Side-chain swaps in an antibody Fv against a lactococcin 972 family bacteriocin

The target is a lactococcin 972 family bacteriocin from Micrococcales.

Target sequence: MNIRRTVAGVILALSLASSGGAAAMAASIVPAEGGVWNYGVSAGVHLYSDYFNQNKCHGTSTQNDWGSSSSPNVAANSWANNSQPTTKFQNNRAYYRVC

Starting Fv, with its heavy (HC) and light (LC) chains each numbered sequentially: VH: QVQLVQSGAEVKKPGASVKVSCKASGYTFTDHYLNWMRQAPGQGLEWMGWIHPLLGETKYADKFQGRVTFTLDTSISTAYMELSRLRSDDTAVYYCARHNEKEYAFDYWGQGTLVTVSS VL: DVVMTQSPLSLPVTLGQPASISCRSSQSLDFYDVGSYLHWYLQKPGQSPQLLIYKASNRFSGVPDRFSGSGSGTDFTLKISRVEAEDVGVYYCMQNIQEPYTFGQGTKLEIK

Here is the predicted structure of the unmutated complex.
Amino acid sequence: MNIRRTVAGVILALSLASSGGAAAMAASIVPAEGGVWNYGVSAGVHLYSDYFNQNKCHGTSTQNDWGSSSSPNVAANSWANNSQPTTKFQNNRAYYRVC
Amino acid sequence: QVQLVQSGAEVKKPGASVKVSCKASGYTFTDHYLNWMRQAPGQGLEWMGWIHPLLGETKYADKFQGRVTFTLDTSISTAYMELSRLRSDDTAVYYCARHNEKEYAFDYWGQGTLVTVSS
Amino acid sequence: DVVMTQSPLSLPVTLGQPASISCRSSQSLDFYDVGSYLHWYLQKPGQSPQLLIYKASNRFSGVPDRFSGSGSGTDFTLKISRVEAEDVGVYYCMQNIQEPYTFGQGTKLEIK
């Protein structure tokens, strides 16, 4: 797992070669900006990134070798949800942002 | 040697449907989104939507929602775009293009298919 | 929808002289640490579009180095350092940061 912090986000790279297959990688963390950030690859079919923040407007995005996807910015106390197709387990990235 | 070869020109009457094919070669068909664009004579380019050949997911621009359908035959590495209830303002050249999100936008395009809708 | 505005729409240029085309978007095309989702295409007369520049500043394979792209945020520029006869056609910018993907109106480059 390779994590890089950018402007208001964390880049996640998943390597499933070390995990022995198509098993999903998932994380749930409390970012420095607050809230709950859930991201991962579900059963080798979707790359997702969901972000909740009770205090700030916020959003979430993903990127893989096929492309990128973004949620709109949402008001505090709402989930920002985002997913895109993926079957590759390398070069998956998830981002969160606050406004 | 990536190549996208489209079906030939079509002449249709208003109210009919048209189905344009796009046959891919030189790459792994299921690794890339395919996008569809059109260009009315003397006009600019307009995005119609995409399909991902591995999972069959589609996205259609709202303007075409309900009239356009993207389908696949993965056994022959071919995508199809069907546009129904044709109008004269659907007269355009229709293009398929390969999506390379990792490094490039639409890196390879088909040769285009002219669809003429006239009474 | 993200509106893409090109200028000029018509660009007559003397052979061998530089050319510059502007593209402006109604919202930022920057995607985190990846770059700008702004791409340039050339459609030569009677041909399908071909990719010139991806992510604002990267030349696609086989594109001559007289073509360069720059910009970020909402303002982007395509430059041709010395226009050649084979550069004639319509230039389009496109964004794909957000669906629907949208193109600029096109800039028709002609030799005067």

None of these binders has been made or tested, so every structure and binding outcome here is a prediction.

The first design makes the swap HC L55K in CDR-H2, where the leucine rests against target P85. I'd call it a predicted loser against the starting Fv, which stays the running best. The model can't place the variant reliably, so there are no new contacts to read. My inference is that a proline ring makes a better partner for a compact, greasy side chain than for a long one with a charge to keep solvated.

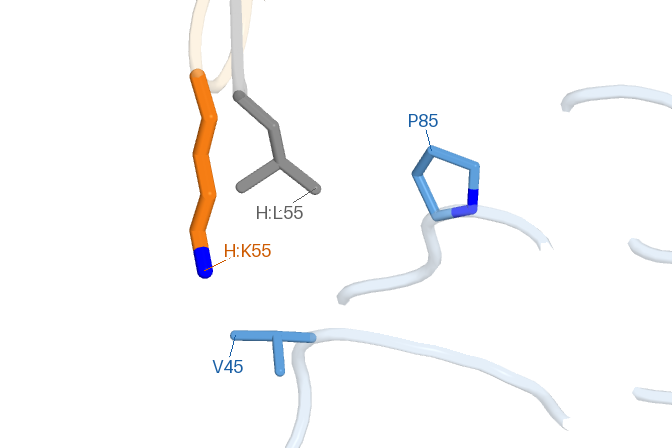
HC L55K overlaid on the earlier pose near target V45 and P85, with the old side chain gray, the new one orange and target residues blue. In every panel, a dashed line is a polar contact in that particular model; only those that persist from model to model count as bonds in the text.

Next is LC Y32F in CDR-L1. The tyrosine lies against target strand residues S61, Y95 and R97, and hydrogen bonds to S61 and R97. The binder bearing this swap is predicted to underperform the running best by a wide margin, and its pose is uncertain. Phenylalanine keeps the ring and drops only the hydroxyl, which points to those hydrogen bonds as the likely loss.

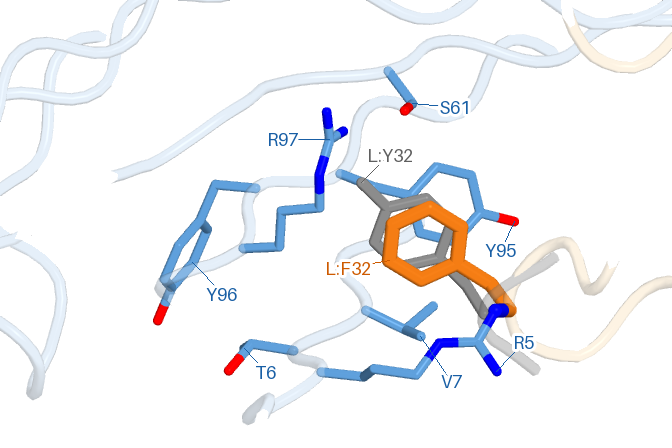
LC Y32F with target R5, T6, V7, S61, Y95, Y96 and R97.

In the same loop, LC F31H and LC V34I go in together. LC F31 sits against target S61, Q63, S68 and Y95, while LC V34 touches target Q63. Here we have a binder that falls far short of the running best in predicted binding. No dependable pose emerges. Histidine makes a well-packed ring more polar and isoleucine adds bulk, but this pair alone can't tell us which matters.

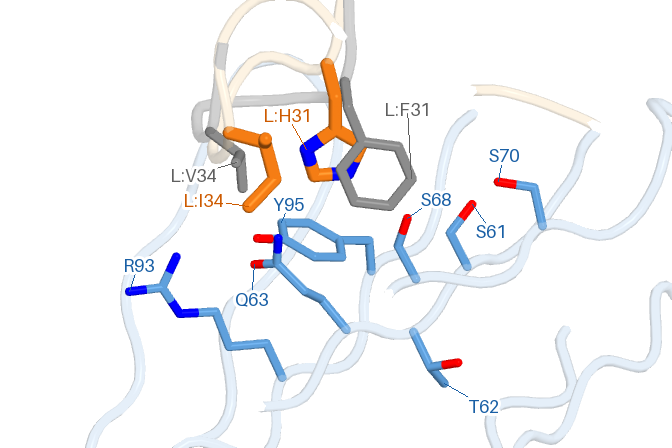
LC F31H and V34I overlaid on the earlier pose, with target residues including S61, Q63, S68 and Y95.

HC E101K reverses a charge in CDR-H3, where the glutamate lies against target loop residues D65 and W66. Carrying it, the binder is greatly improved in predicted binding and becomes the running best. The lysine only grazes target D65. Elsewhere, the backbone of LC I97 gains a hydrogen bond to target S70, and LC D33 loses one to target Y95. With so little direct contact, I suspect much of the benefit comes from no longer pressing two acidic side chains together.

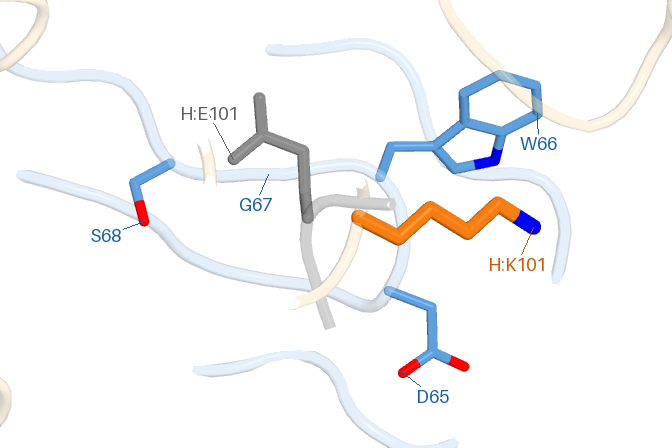
HC E101K with target D65, W66, G67 and S68.

On that background comes LC F31H alone, again replacing the ring nestled among target S61, Q63, S68 and Y95. In this model, it appears to leave the binder much worse at binding, with no trustworthy pose. So the histidine does harm without any help from LC V34I. A smaller, more polar ring probably covers this patch poorly and costs more to pull out of water.

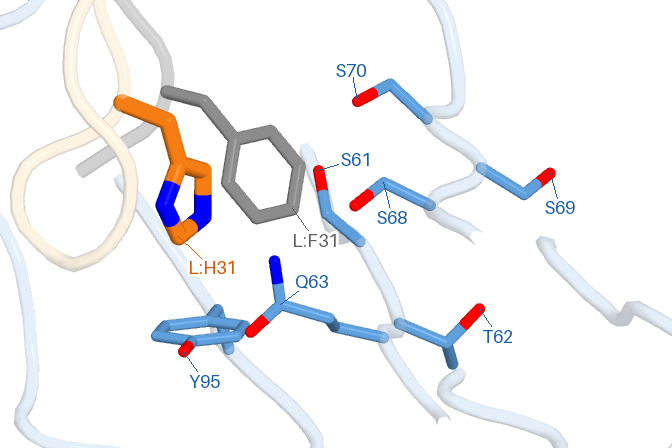
LC F31H overlaid on the earlier pose, with target residues including S61, Q63, S68 and Y95.

HC E57D shortens a CDR-H2 glutamate that hydrogen bonds to target H46 and touches both H46 and P85. The variant's predicted affinity comes out far behind the running best. Aspartate still meets target P85 but loses H46 entirely. HC L55 picks up contact with target P85 and LC D33 regains its bond to target Y95, without making up the difference. Since the charge is unchanged, this looks like a matter of reach.

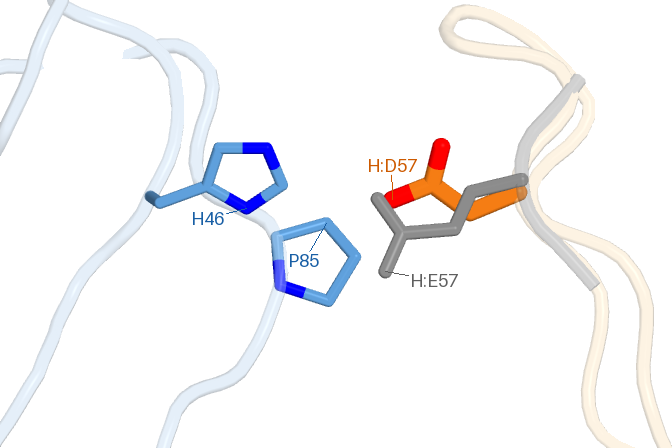
HC E57D with target H46 and P85.

The next design pairs HC L54Y in CDR-H2 with LC Y37F in CDR-L1. The leucine touches target T87, and the tyrosine leans on target S68 while hydrogen bonding to Q63 and S68. I'd call the pair a predicted winner, and both swaps join the running best. HC Y54 now spans target W66 and T87, LC F37 stays against target S68 without the hydrogen bonds, and HC L55 gains contact with target P85. The extra packing may outweigh the lost bonds, though I can't credit either swap separately.

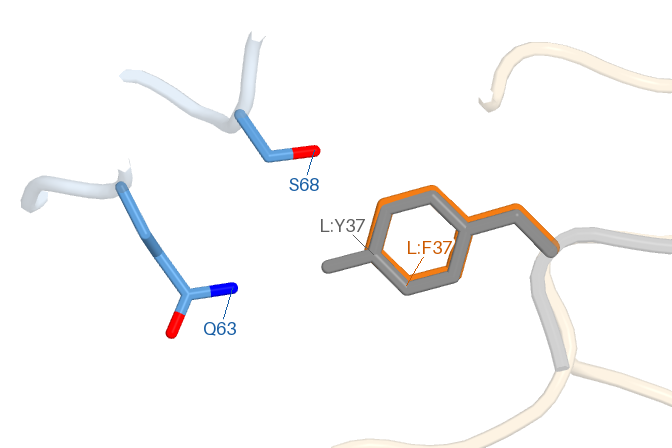
LC Y37F with target Q63 and S68.

LC F31Y adds a hydroxyl to the ring that contacts target S61, Q63, S68 and Y95. The binder bearing it badly underperforms the running best in the prediction, and the model doesn't settle on a pose. Taken with the histidine result, this suggests a snug site that prefers a plain nonpolar ring, where a hydroxyl may lack either room or a partner.

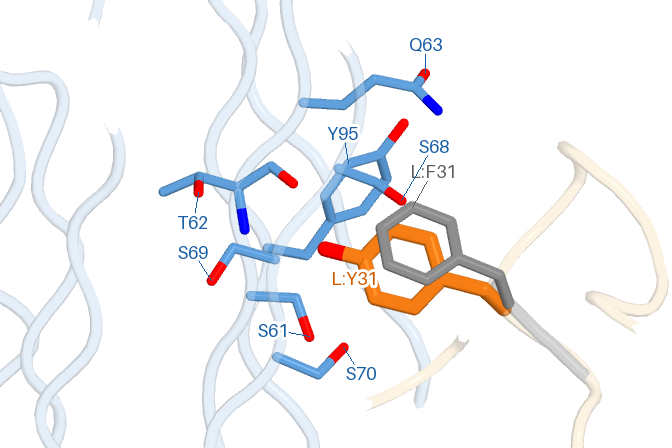
LC F31Y overlaid on the earlier pose, with target residues including S61, Q63, S68 and Y95.

LC V34T changes a CDR-L1 valine that now only brushes target Q63 and Y95. This gives a binder that trails the running best in computed binding. Threonine is about the same shape and makes the same glancing contacts, but HC Y104 loses a hydrogen bond to target Q63. The new hydroxyl might disturb the arrangement around that glutamine, although the threonine's own contacts don't explain the drop.

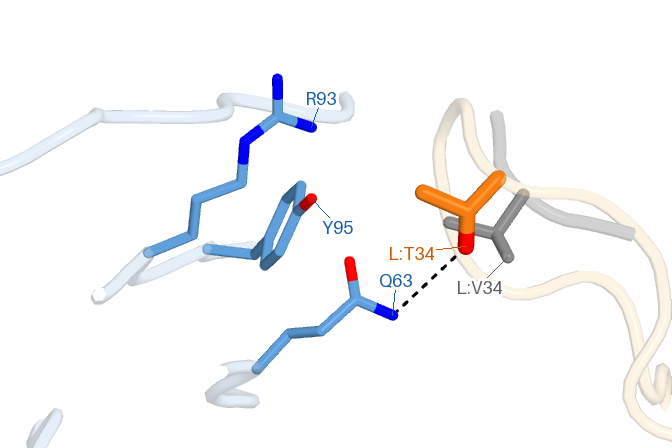
LC V34T with target Q63, R93 and Y95.

Over in CDR-L3, LC N96T replaces an asparagine that has no consistent contact with the target. Carrying it, the binder is impaired in predicted binding relative to the running best. The threonine just reaches target S68, while LC F37 comes off that serine and HC L55 comes off target V45. I'd guess the branched side chain nudges its neighbors, a reminder that residues behind an interface can help shape it.

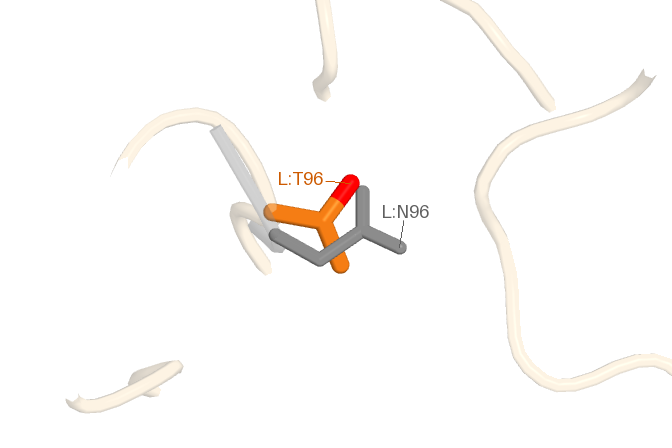
LC N96T, with no target residue close enough to draw.

HC H99Y swaps a CDR-H3 histidine that hydrogen bonds to the backbone of target W66. In this model, it appears to leave the binder better at binding, so it is carried forward. The tyrosine gives up that bond and settles on target G67, where the absence of a side chain lets a ring approach the backbone. HC K101 shifts from target D65 onto Q63 and W66 and bonds to the backbone of N64, while HC Y104 loses contact with target G67. The gain may owe as much to this rearrangement as to the new ring.

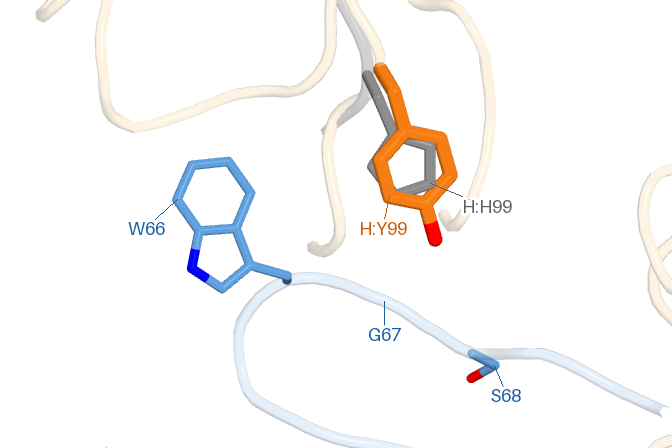
HC H99Y with target W66, G67 and S68.

HC Y104F and LC Y32F each remove a hydroxyl. HC Y104, in CDR-H3, hydrogen bonds to target Q63, and LC Y32 still bonds to target S61 and R97 while lying against them and Y95. The predicted affinity comes out far behind the running best. LC F32 keeps its packing with target S61 and Y95 but loses the bonds and all contact with R97. HC F104 trades its bond for contact with target G67, HC K101 lets go of target Q63 and N64, and HC P53 leaves target W66. Since LC Y32F was already very costly alone, I can't say what HC Y104F adds.

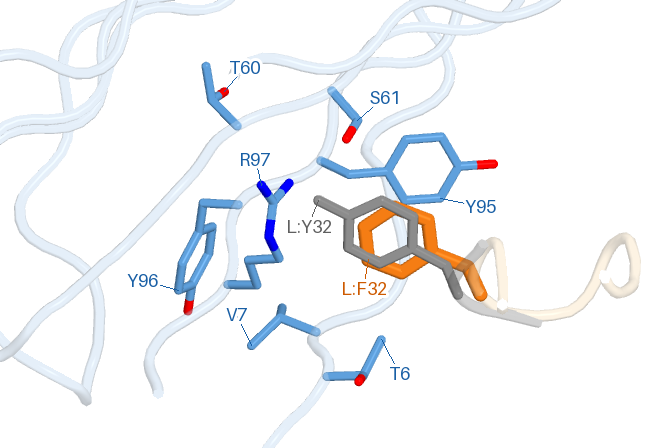
LC Y32F with target residues including S61, Y95 and R97.

Another pair is HC H52Y with LC Y32L. The CDR-H2 histidine touches target W66 and P85, and the tyrosine engages target S61, Y95 and R97 as before. I'd call this a heavy loser for predicted binding, and it yields no reliable pose. Leucine can't make the tyrosine's hydrogen bonds any more than phenylalanine can, which could be explanation enough, but the share due to HC H52Y is unknown.

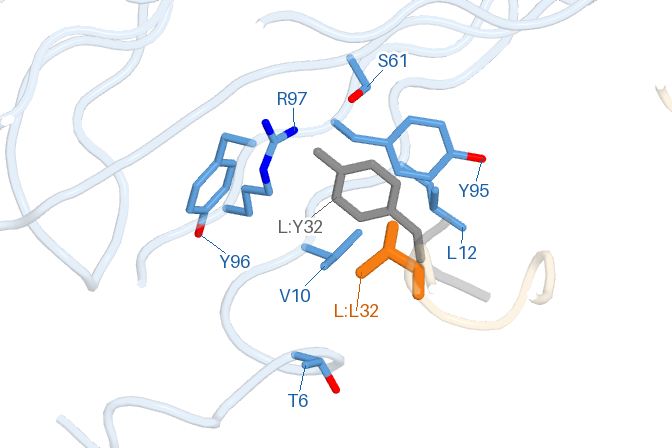
LC Y32L overlaid on the earlier pose, with target residues including S61, Y95 and R97.

HC K101L replaces the lysine that runs along target Q63 and W66 and bonds to the backbone of N64. The binder bearing it is expected to underperform the running best by a lot. Leucine loses all of those contacts and sits against target D65 instead. Simply avoiding a negative charge here seems insufficient, and lysine's length and amino group probably both contribute.

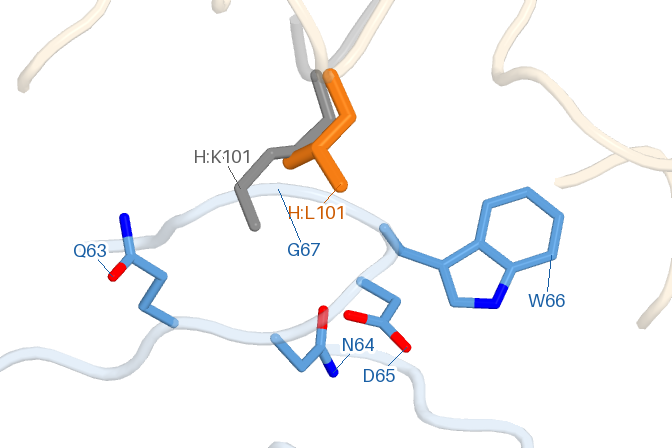
HC K101L with target Q63, N64, D65, W66 and G67.

HC L55I and HC K101R come next. The leucine contacts target V45, P85 and T87, and the lysine meets target Q63, N64 and W66. The result is a binder that falls well below the running best in modelled binding. Isoleucine retains only target P85. Arginine keeps the bond to the target N64 backbone and the W66 contact, but touches D65 in place of Q63. Each swap preserves its chemical class, so shape is the likely trouble, at one position or both.

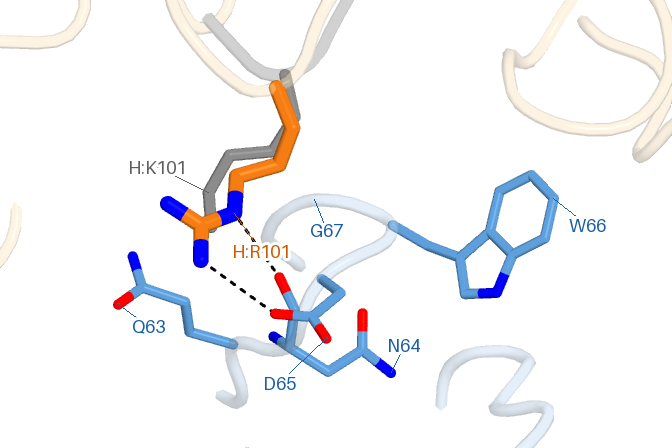
HC K101R with target Q63, N64, D65, W66 and G67.

HC D31L in CDR-H1 and HC P53W in CDR-H2 both lie near target W66, which the aspartate skims and the proline rests against. Carrying the pair, the binder is predicted to be weaker than the running best. Neither new side chain finds an additional partner. HC E57 gains contact with target P85, but HC H52 and HC L55 lose it, and HC L55 also leaves target T87. Replacing proline with a bulky ring may reshape CDR-H2, though the two swaps aren't separated here.

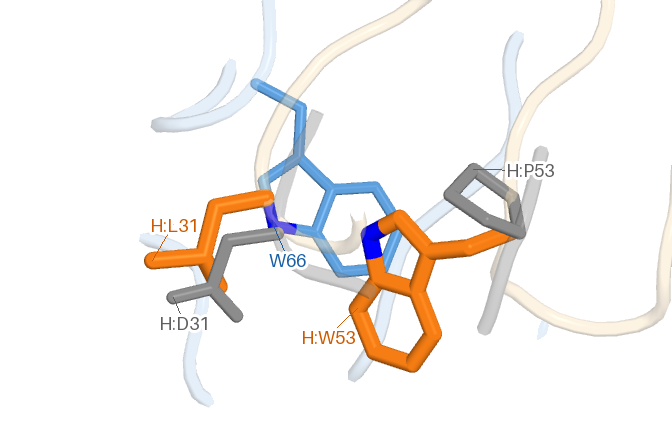
HC P53W and D31L with target W66.

HC Y54E puts an acid in place of the ring lying across target W66 and T87. Its predicted affinity comes out about even with the running best, which keeps the tyrosine. Glutamate touches the same target residues, while HC L55 loses target P85 and HC K101 loses target Q63. Apparently this position doesn't need an aromatic ring, which is another reason not to assume HC L54Y drove the earlier paired gain.

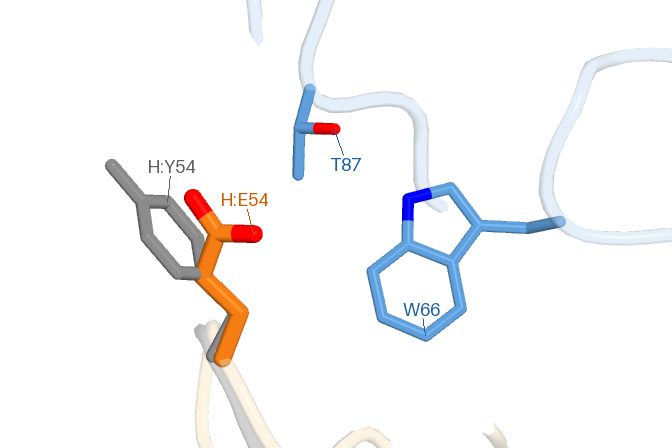
HC Y54E with target W66 and T87.

The best design overall carries HC L54Y, HC H99Y, HC E101K and LC Y37F. It is predicted to bind far better than the starting Fv, and its interface is modelled with confidence.

Its sequence: VH: QVQLVQSGAEVKKPGASVKVSCKASGYTFTDHYLNWMRQAPGQGLEWMGWIHPYLGETKYADKFQGRVTFTLDTSISTAYMELSRLRSDDTAVYYCARYNKKEYAFDYWGQGTLVTVSS VL: DVVMTQSPLSLPVTLGQPASISCRSSQSLDFYDVGSFLHWYLQKPGQSPQLLIYKASNRFSGVPDRFSGSGSGTDFTLKISRVEAEDVGVYYCMQNIQEPYTFGQGTKLEIK

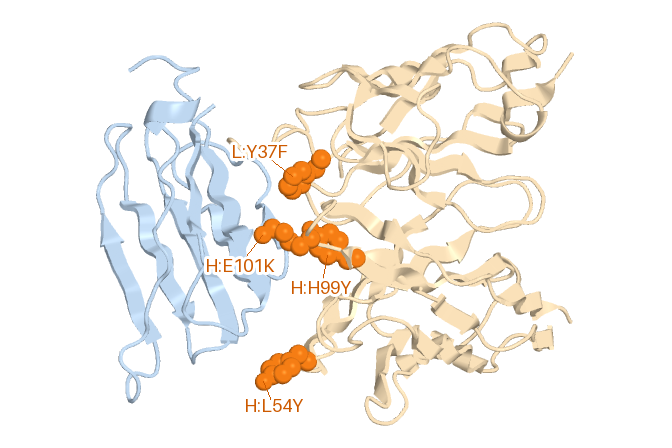
The whole final complex, with the target pale blue, the binder pale orange and side chains that differ from the start as orange spheres.

On the target's strands, the predictions favor two aromatic rings with different jobs. Keep phenylalanine at LC 31 against target S61, Q63, S68 and Y95, and avoid histidine or tyrosine there. Keep tyrosine at LC 32, where the hydroxyl appears to be needed for target S61 and R97. LC 37 can do without its hydroxyl, at least alongside HC L54Y, while threonine is disfavored at both LC 34 and LC 96.

Around target Q63 through G67, the predictions favor tyrosine at HC 99 and lysine at HC 101, where glutamate and leucine both do much worse. HC Y104 supplies a hydrogen bond to target Q63, and HC Y33, H52 and P53 help enclose target W66, though none of these is varied alone. Toward target H46 and P85, the preference is for the full reach of glutamate at HC 57 and a nonpolar leucine at HC 55, while HC 54 accepts either tyrosine or glutamate. Above all, don't assume a conservative swap is safe here, since a single hydroxyl or methylene accounts for several of the large predicted losses.